Q: The target is an HxlR family transcriptional regulator from Hyphomicrobiales, possibly a single domain of it: MEQRDRPMGHCTRANEVISLVGDKWTVHIVMLLTQGKRRFTEIERAVDGISRKMLTVTLRALERDGFVERTVYPTVPLRVEYCLTDLGFEMAEPLRALGNWAIANQERVFDARRRFDGQAGETMAINAHKERR

The starting minibinder is: SSSSEASELFQFLMYQLSQVIEEYPDGSAEEVFDEFISQVKEEYGVEFSEEDKEAIRSFVRFLFEHIQ

Backbone model:
């Protein structure tokens, strides 16, 4: 991929979205927001194990990529809500289908990973996207 | 838990898709989809049903049609 010589906007932005939705927390947050708008603490409570820092980072990334809208109401105390944009809803549908596939098929891939790990000795755990060390 | 394991599978598939896109920067959605299916089969011996392929194809098309 050669950004300087040939601008590959689709490839670069698609990879940014893939990285975002591949994050452990993002799919759960998106699926939660398909049910309606939420305040930060409501999301934090609903997504088991997410830290406040990780939720902040993930919501900002979703907002930057156009999937989530952050609305600030000028009340006292300040009220902030998060919801999916139209683009966010469009992404949620195929993302749900892929997630359902993963649940239904996890054993097939675990079998393949066990075969690979037994031959190669290691390297498939957390760093699967990094090929080797 | 099976929920955590499904999440890891999803993350792995996203990583693999990212690699295909980097390898085929001028590829169409269908070319990227076809190559992704081929690479997963070759590396892990996994063949997808038509329903599974449609889910994957739908996501790849979303990326190409709606992400600018």
């Amino acid at each position: 991929m050669e950004q300087r010589d040939r601008p590959m906007g689709h490839c670069t932005r698609a990879n940014e979205v893939i990285s975002l939705v591949g994050d452990k927390w993002t799919v759960h947050i998106v699926m939660l927001l398909t049910q309606g708008k939420r305040r930060f603490t409501e999301i934090e409570r609903a997504v088991d194990g997410i830290s406040r820092k990780m939720l902040t980072v993930t919501l900002r990334a979703l907002e930057r990529d156009g999937f989530v809208e952050r609305t600030v109401y000028p009340t006292v105390p300040l009220r902030v809500e998060y919801c999916l944009t139209d683009l966010g809803f469009e992404m949620a549908e195929p993302l749900r289908a892929l997630g359902n596939w993963a649940i239904a098929n996890q054993e097939r891939v675990f079998d393949a990973r066990r075969r690979f790990d037994g031959q190669a000795g290691e390297t498939m755990a957390i760093n699967a996207h990094k090929e080797r060390r | 838990s099976s929920s955590s394991e499904a999440s890891e599978l999803f993350q792995f598939l996203m990583y693999q898709l990212s690699q295909v896109i980097e390898e085929y920067p001028d590829g169409s959605a269908e070319e990227v989809f076809d190559e992704f299916i081929s690479q997963v089969k070759e590396e892990y011996g996994v063949e997808f049903s038509e329903e599974d392929k449609e889910a994957i194809r739908s996501f790849v098309r979303f990326l190409f049609e709606h992400i600018q």

A: Every structure and outcome here comes from prediction, and no affinity is measured.

Q: The binder's first-helix Met14 touches target Ile18, Val21 and Gly22, and its third-helix Ile67 touches target Arg13, Val17 and Phe67. Do methionine 14 to isoleucine and isoleucine 67 to tryptophan leave binding intact?

A: No, they impair predicted binding and are dropped. The complex cannot be modelled reliably. Isoleucine's branching or tryptophan's bulk may fit poorly.

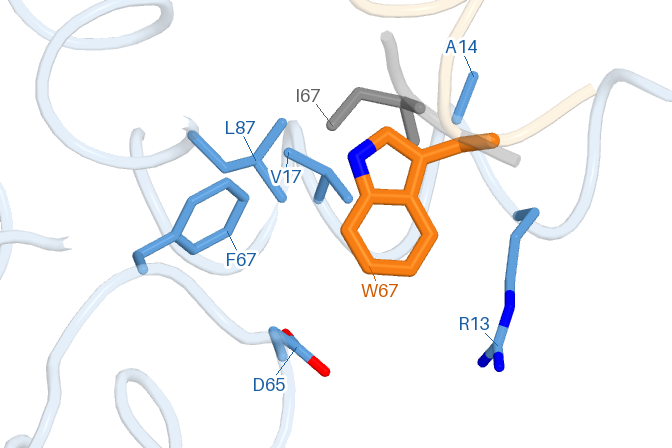
Isoleucine 67 to tryptophan near target Arg13, Val17 and Phe67, with the old side chain gray, the new orange and target residues blue. Each close-up shows one of several predicted models, with close polar atoms joined by dashes; the discussion ignores those that don't recur across predictions.

Q: Binder Gln11 rests against target Gly22, and Leu63 against target Val17 and Ile18. What do glutamine 11 to asparagine and leucine 63 to isoleucine do to affinity?

A: Predicted affinity hardly moves, so the starting design stays. Asn11 hydrogen-bonds to Gly22's backbone, and Ile63 also reaches target Ala14. These conservative substitutions probably fill much the same space.

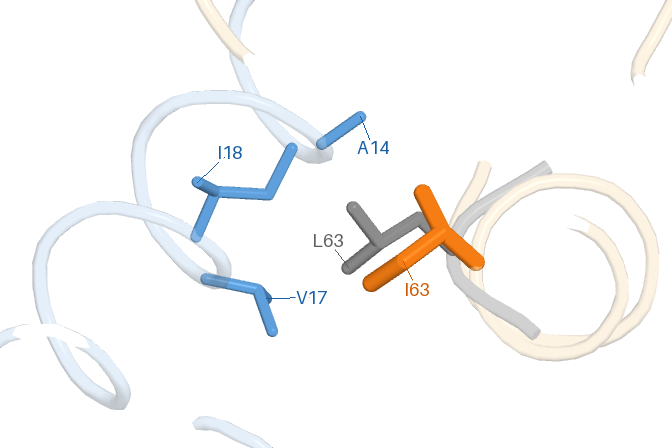
Leucine 63 to isoleucine beside target Ala14, Val17 and Ile18.

Q: In the binder's first helix, Glu5 meets target Phe110 and Ile21 meets target Cys11. In which direction do glutamate 5 to glutamine and isoleucine 21 to phenylalanine push binding?

A: Upward, by prediction, making this the best design so far. Gln5 lies against target Gln106, while Phe21 spans target Cys11, Ala14 and Ile18. The ring plausibly buries more nonpolar surface, though either substitution could be responsible.

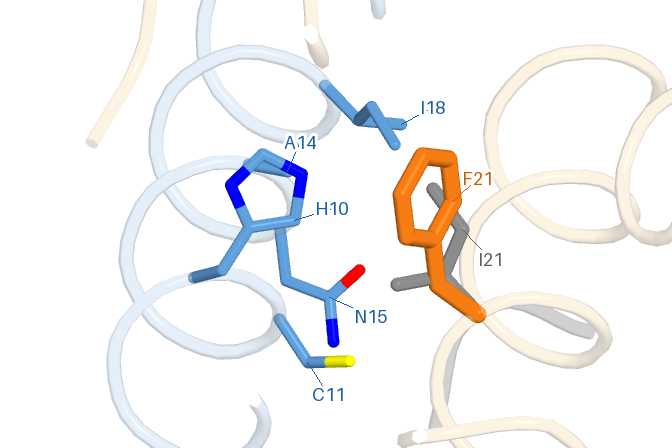
Isoleucine 21 to phenylalanine among target Cys11, Ala14 and Ile18.

Q: Gly27, in a binder loop, has no lasting target contact. Does glycine 27 to alanine leave binding intact?

A: Yes, predicted binding is essentially untouched, and glycine stays. Alanine finds no steady partner either, which probably explains it.

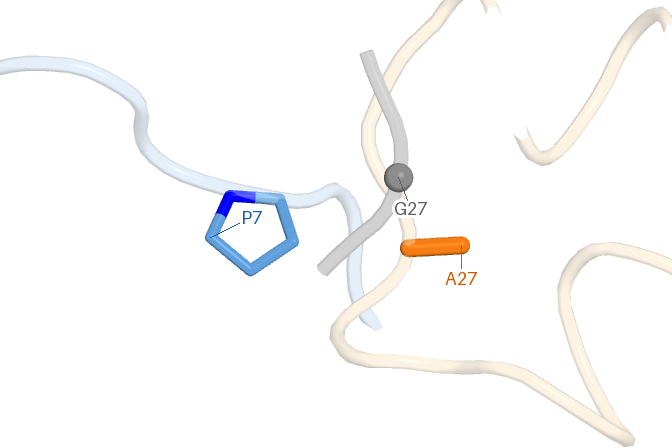
Glycine 27 to alanine, shown with target Pro7.

Q: Binder Ser7 grazes target Lys24, and Phe10 sits among target Gly22, Val27, Leu98 and Gly99. What do serine 7 to leucine and phenylalanine 10 to tyrosine do to affinity?

A: They raise predicted affinity, and both carry forward. Leu7 leans on Lys24, while Tyr10 keeps most of the ring's contacts and hydrogen-bonds to target Val21's backbone. Either that bond or covering lysine's hydrocarbon stem could help.

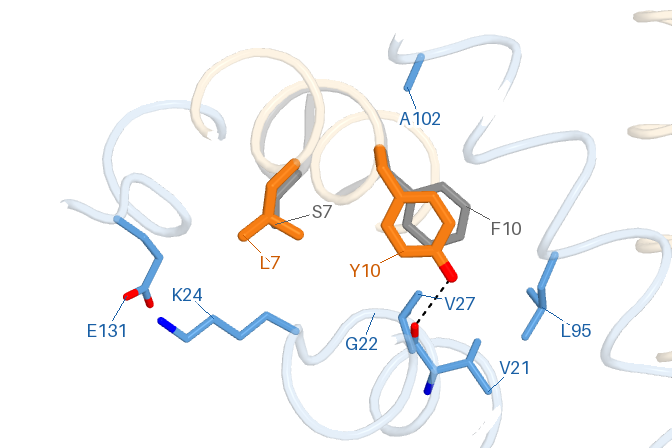
Serine 7 to leucine and phenylalanine 10 to tyrosine near target Val21, Gly22, Lys24 and Val27.

Q: Binder Glu8 brushes target Phe110 and His129, and loop residue Phe48 rests on target Trp101. In which direction do glutamate 8 to isoleucine and phenylalanine 48 to leucine push binding?

A: Downward in the prediction, so neither stays. Ile8 contacts Phe110 and Leu48 still meets Trp101. Losing the aromatic pairing may hurt, as may removing a charge that pairs with target Arg113 in the starting model.

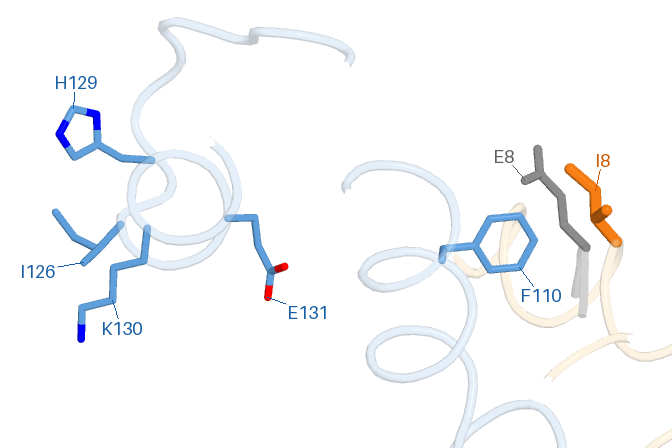
Glutamate 8 to isoleucine near target Phe110 and His129.

Q: Binder Leu63 nestles against target Ala14, Val17 and Ile18. Does leucine 63 to tyrosine leave binding intact?

A: No, predicted binding suffers badly, and leucine stays. No trustworthy arrangement emerges. Since isoleucine is tolerated, this nonpolar spot probably lacks room for a large ring with a hydroxyl.

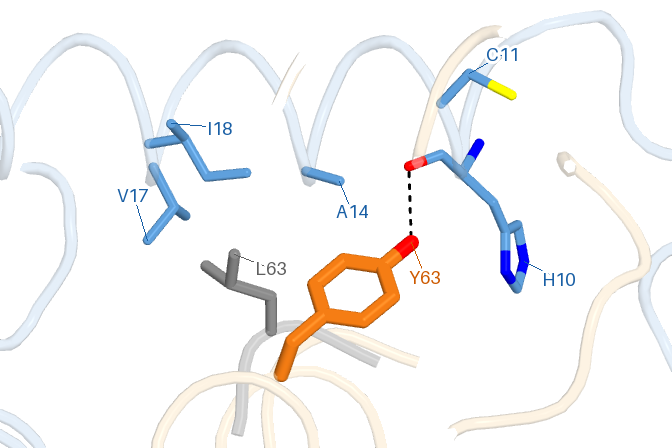
Leucine 63 to tyrosine beside target Ala14, Val17 and Ile18.

Q: Phe62, in the binder's third helix, contacts target Phe67, Leu87, Glu90 and Met91. What does phenylalanine 62 to glutamate do to affinity?

A: It sharply reduces predicted affinity and is discarded. Glu62 gives up the ring's packing and puts a negative charge near Glu90, so repulsion probably compounds the loss.

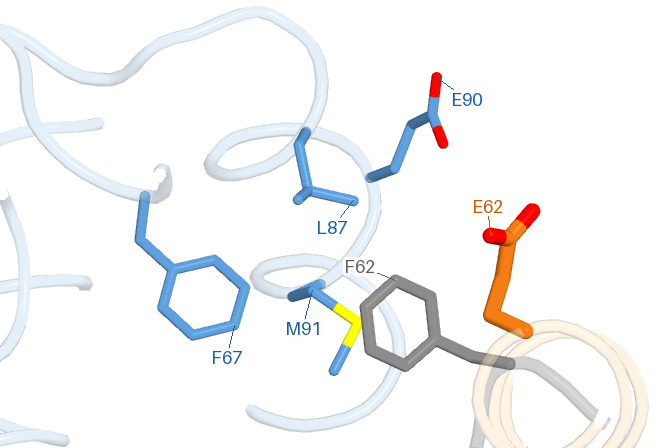
Phenylalanine 62 to glutamate facing target Phe67, Leu87, Glu90 and Met91.

Q: Binder Ser18 hydrogen-bonds to target Asn15, and Phe62 covers that same patch. In which direction do serine 18 to asparagine and phenylalanine 62 to tyrosine push binding?

A: Downward, as modelled, so both revert. Asn18 keeps the bond and adds contact with target Ile18. Tyr62 holds target Phe67 and Leu87 but loses Glu90 and Met91. The patch may dislike polar groups, though Asn18 could share the blame.

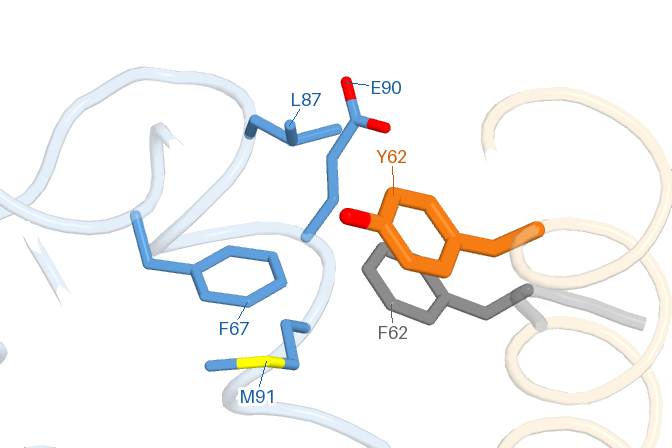
Phenylalanine 62 to tyrosine near target Phe67, Leu87, Glu90 and Met91.

Q: Binder Ile67 lies against target Arg13, Val17 and Phe67. Does isoleucine 67 to phenylalanine leave binding intact?

A: Yes, and it improves predicted binding, giving the best design so far. The ring keeps those partners, and the residue's backbone hydrogen-bonds to target Ala14's backbone. Phenylalanine may fill the site better than isoleucine, whereas tryptophan possibly overfills it.

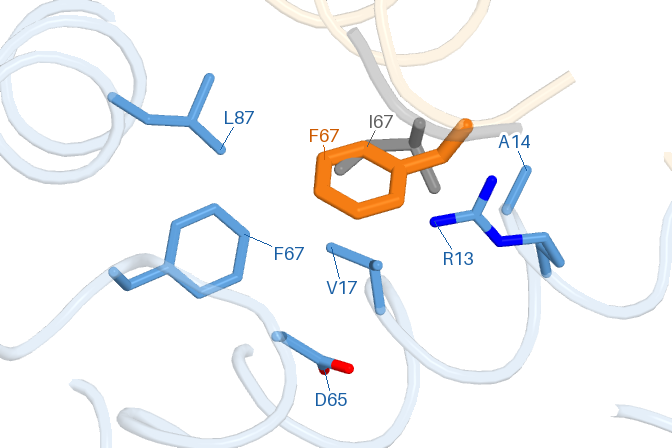
Isoleucine 67 to phenylalanine among target Arg13, Ala14, Val17 and Phe67.

Q: Binder Tyr10 bonds to target Val21's backbone and touches Gly22, Val27 and Leu98, while binder Phe64 has no stable target contact. What do tyrosine 10 to phenylalanine and phenylalanine 64 to methionine do to affinity?

A: They leave predicted affinity about level, and neither is adopted. Phe10 loses the bond but sits against target Val27, Leu95 and Leu98, and Met64 stays unengaged. The ring probably matters more than its hydroxyl.

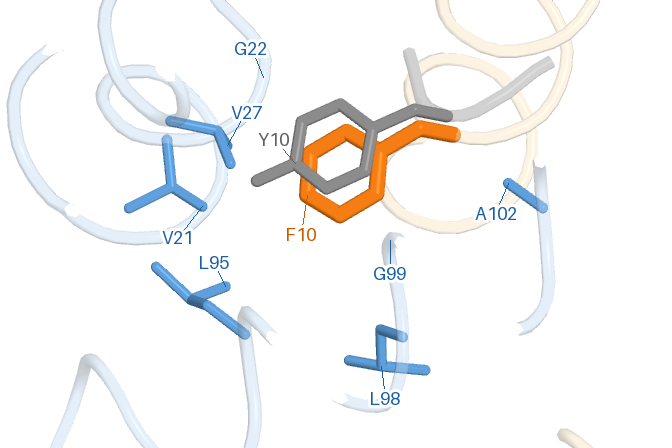
Tyrosine 10 to phenylalanine near target Val21, Val27, Leu95 and Leu98.

Q: Binder Leu7 leans on target Lys24, while His66 touches target Leu87 and hydrogen-bonds to Glu90. In which direction do leucine 7 to aspartate and histidine 66 to leucine push binding?

A: The prediction goes downward, so both are dropped. Asp7 retains Lys24 and bonds to target His28. Leu66 meets target Val17, Phe67 and Leu87 but cannot bond to Glu90, and binder Asp52 loses its hold on target Trp101. Those losses may outweigh the gains.

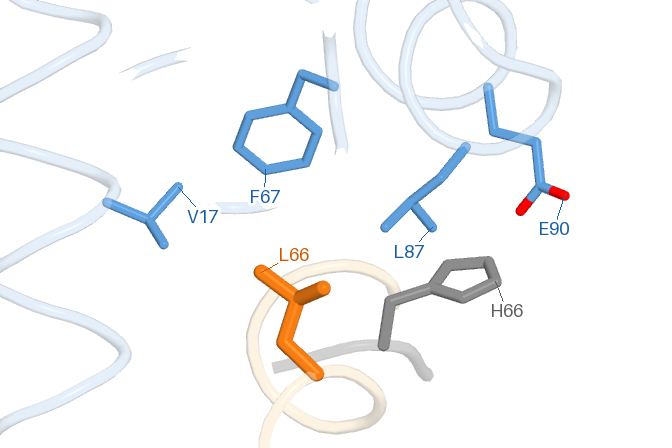
Histidine 66 to leucine beside target Val17, Phe67, Leu87 and Glu90.

Q: Binder Ser18 bonds to target Asn15, and Phe21 covers target Cys11, Ala14 and Ile18. Do serine 18 to aspartate and phenylalanine 21 to glutamate leave binding intact?

A: No, predicted binding falls steeply, and neither is kept. Asp18 only skims Asn15 and Ile18, and Glu21 retains just Ala14. Charges probably suit this largely nonpolar surface poorly, though their separate effects are unknown.

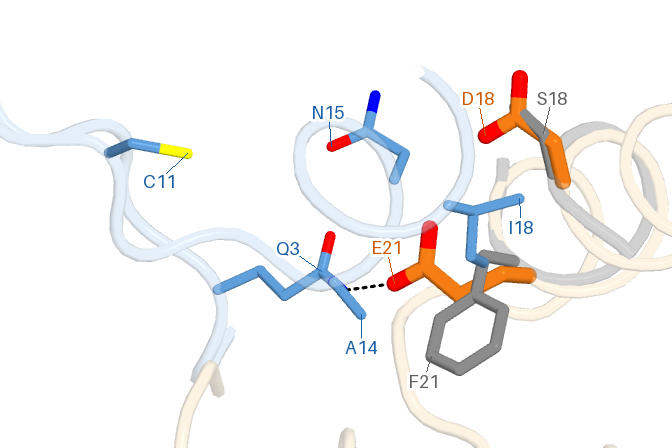
Serine 18 to aspartate and phenylalanine 21 to glutamate near target Cys11, Ala14, Asn15 and Ile18.

Q: Phe59, in the binder's third helix, presses on target Pro94, Leu95 and Leu98. What does phenylalanine 59 to tyrosine do to affinity?

A: It greatly reduces predicted affinity, so phenylalanine stays. Tyr59 keeps Pro94 and Leu98 but loses Leu95. The hydroxyl is probably costly to bury here without a hydrogen-bond partner.

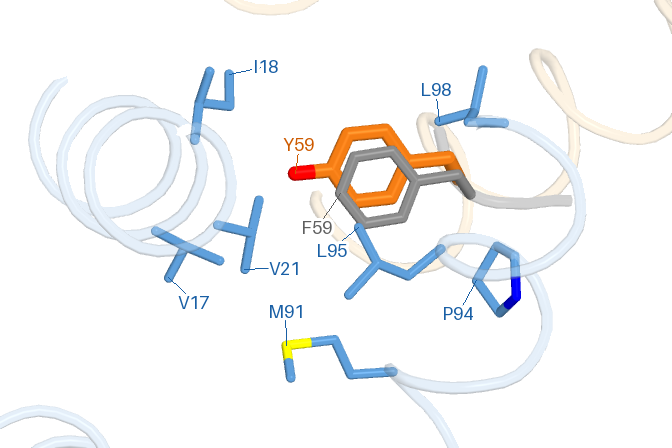
Phenylalanine 59 to tyrosine among target Pro94, Leu95 and Leu98.

Q: In the binder's loops, Ser2 scarcely reaches target Gln106 and Val46 touches target Trp101. In which direction do serine 2 to methionine and valine 46 to methionine push binding?

A: Upward, by prediction, making this the best design so far. Met2 reaches target Ile103, Met46 lies along target Arg108, and binder Ser3 gains a hydrogen bond to Gln106. Long, flexible side chains may extend the interface's edges, though neither substitution is tested alone.

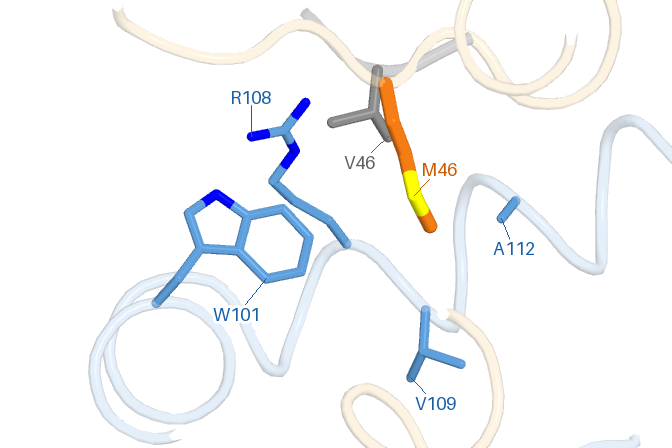
Valine 46 to methionine near target Trp101 and Arg108.

Q: Binder Gln5 touches target Gln106 and Phe110, and Glu47's backbone hydrogen-bonds to target Arg108. Do glutamine 5 to proline and glutamate 47 to serine leave binding intact?

A: Yes, predicted binding is essentially unchanged, and neither is adopted. Pro5 keeps the same partners, perhaps because a helix's start tolerates proline. Ser47 loses the bond, and the contacts do not show why that costs so little.

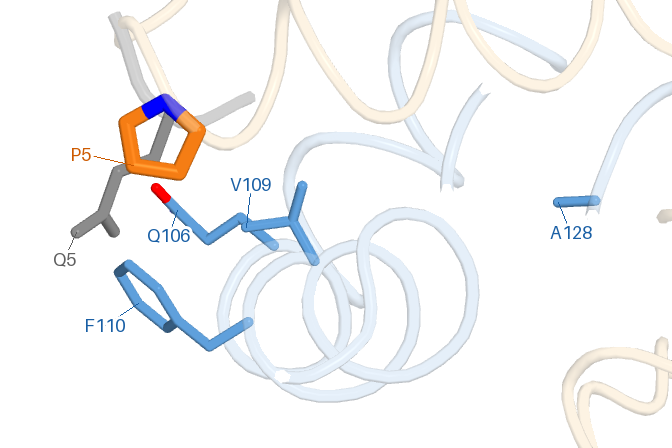
Glutamine 5 to proline beside target Gln106 and Phe110.

Q: Which design is best overall?

A: The one carrying Met2, Gln5, Leu7, Tyr10, Phe21, Met46 and Phe67. It has a confidently modelled interface and is predicted to bind far better than the start: SMSSQALELYQFLMYQLSQVFEEYPDGSAEEVFDEFISQVKEEYGMEFSEEDKEAIRSFVRFLFEHFQ

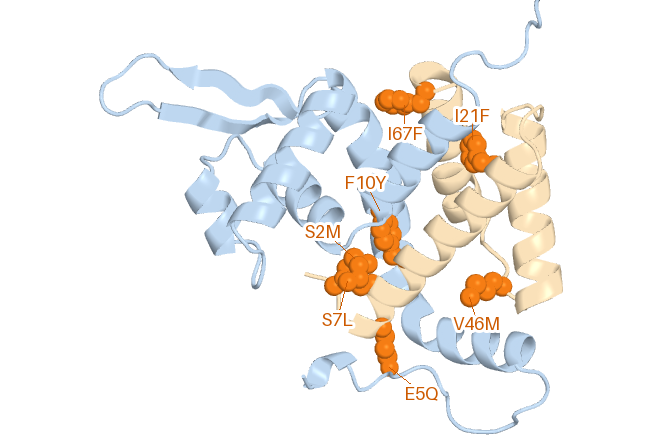
The final complex, with the target pale blue, the binder pale orange and side chains that differ from the start as orange spheres.

Q: What does this target want from a binder?

A: The predictions favor nonpolar side chains of the right size along the binder's first and third helices. The clearest evidence is for phenylalanine at 59 against target Pro94, Leu95 and Leu98, at 62 against Leu87 and Met91, and at 67 against Arg13 and Val17, with leucine or isoleucine at 63.

Paired substitutions tentatively support an aromatic ring at binder position 10, phenylalanine at 21 and 48, leucine at 7, and methionine at 2, 14 and 46. They also favor keeping Ser18 and His66, which hydrogen-bond to target Asn15 and Glu90.

The predictions argue against tyrosine at 59 or 63 and glutamate at 62, and less certainly against tyrosine at 62, tryptophan at 67 and negative charges at 18 and 21.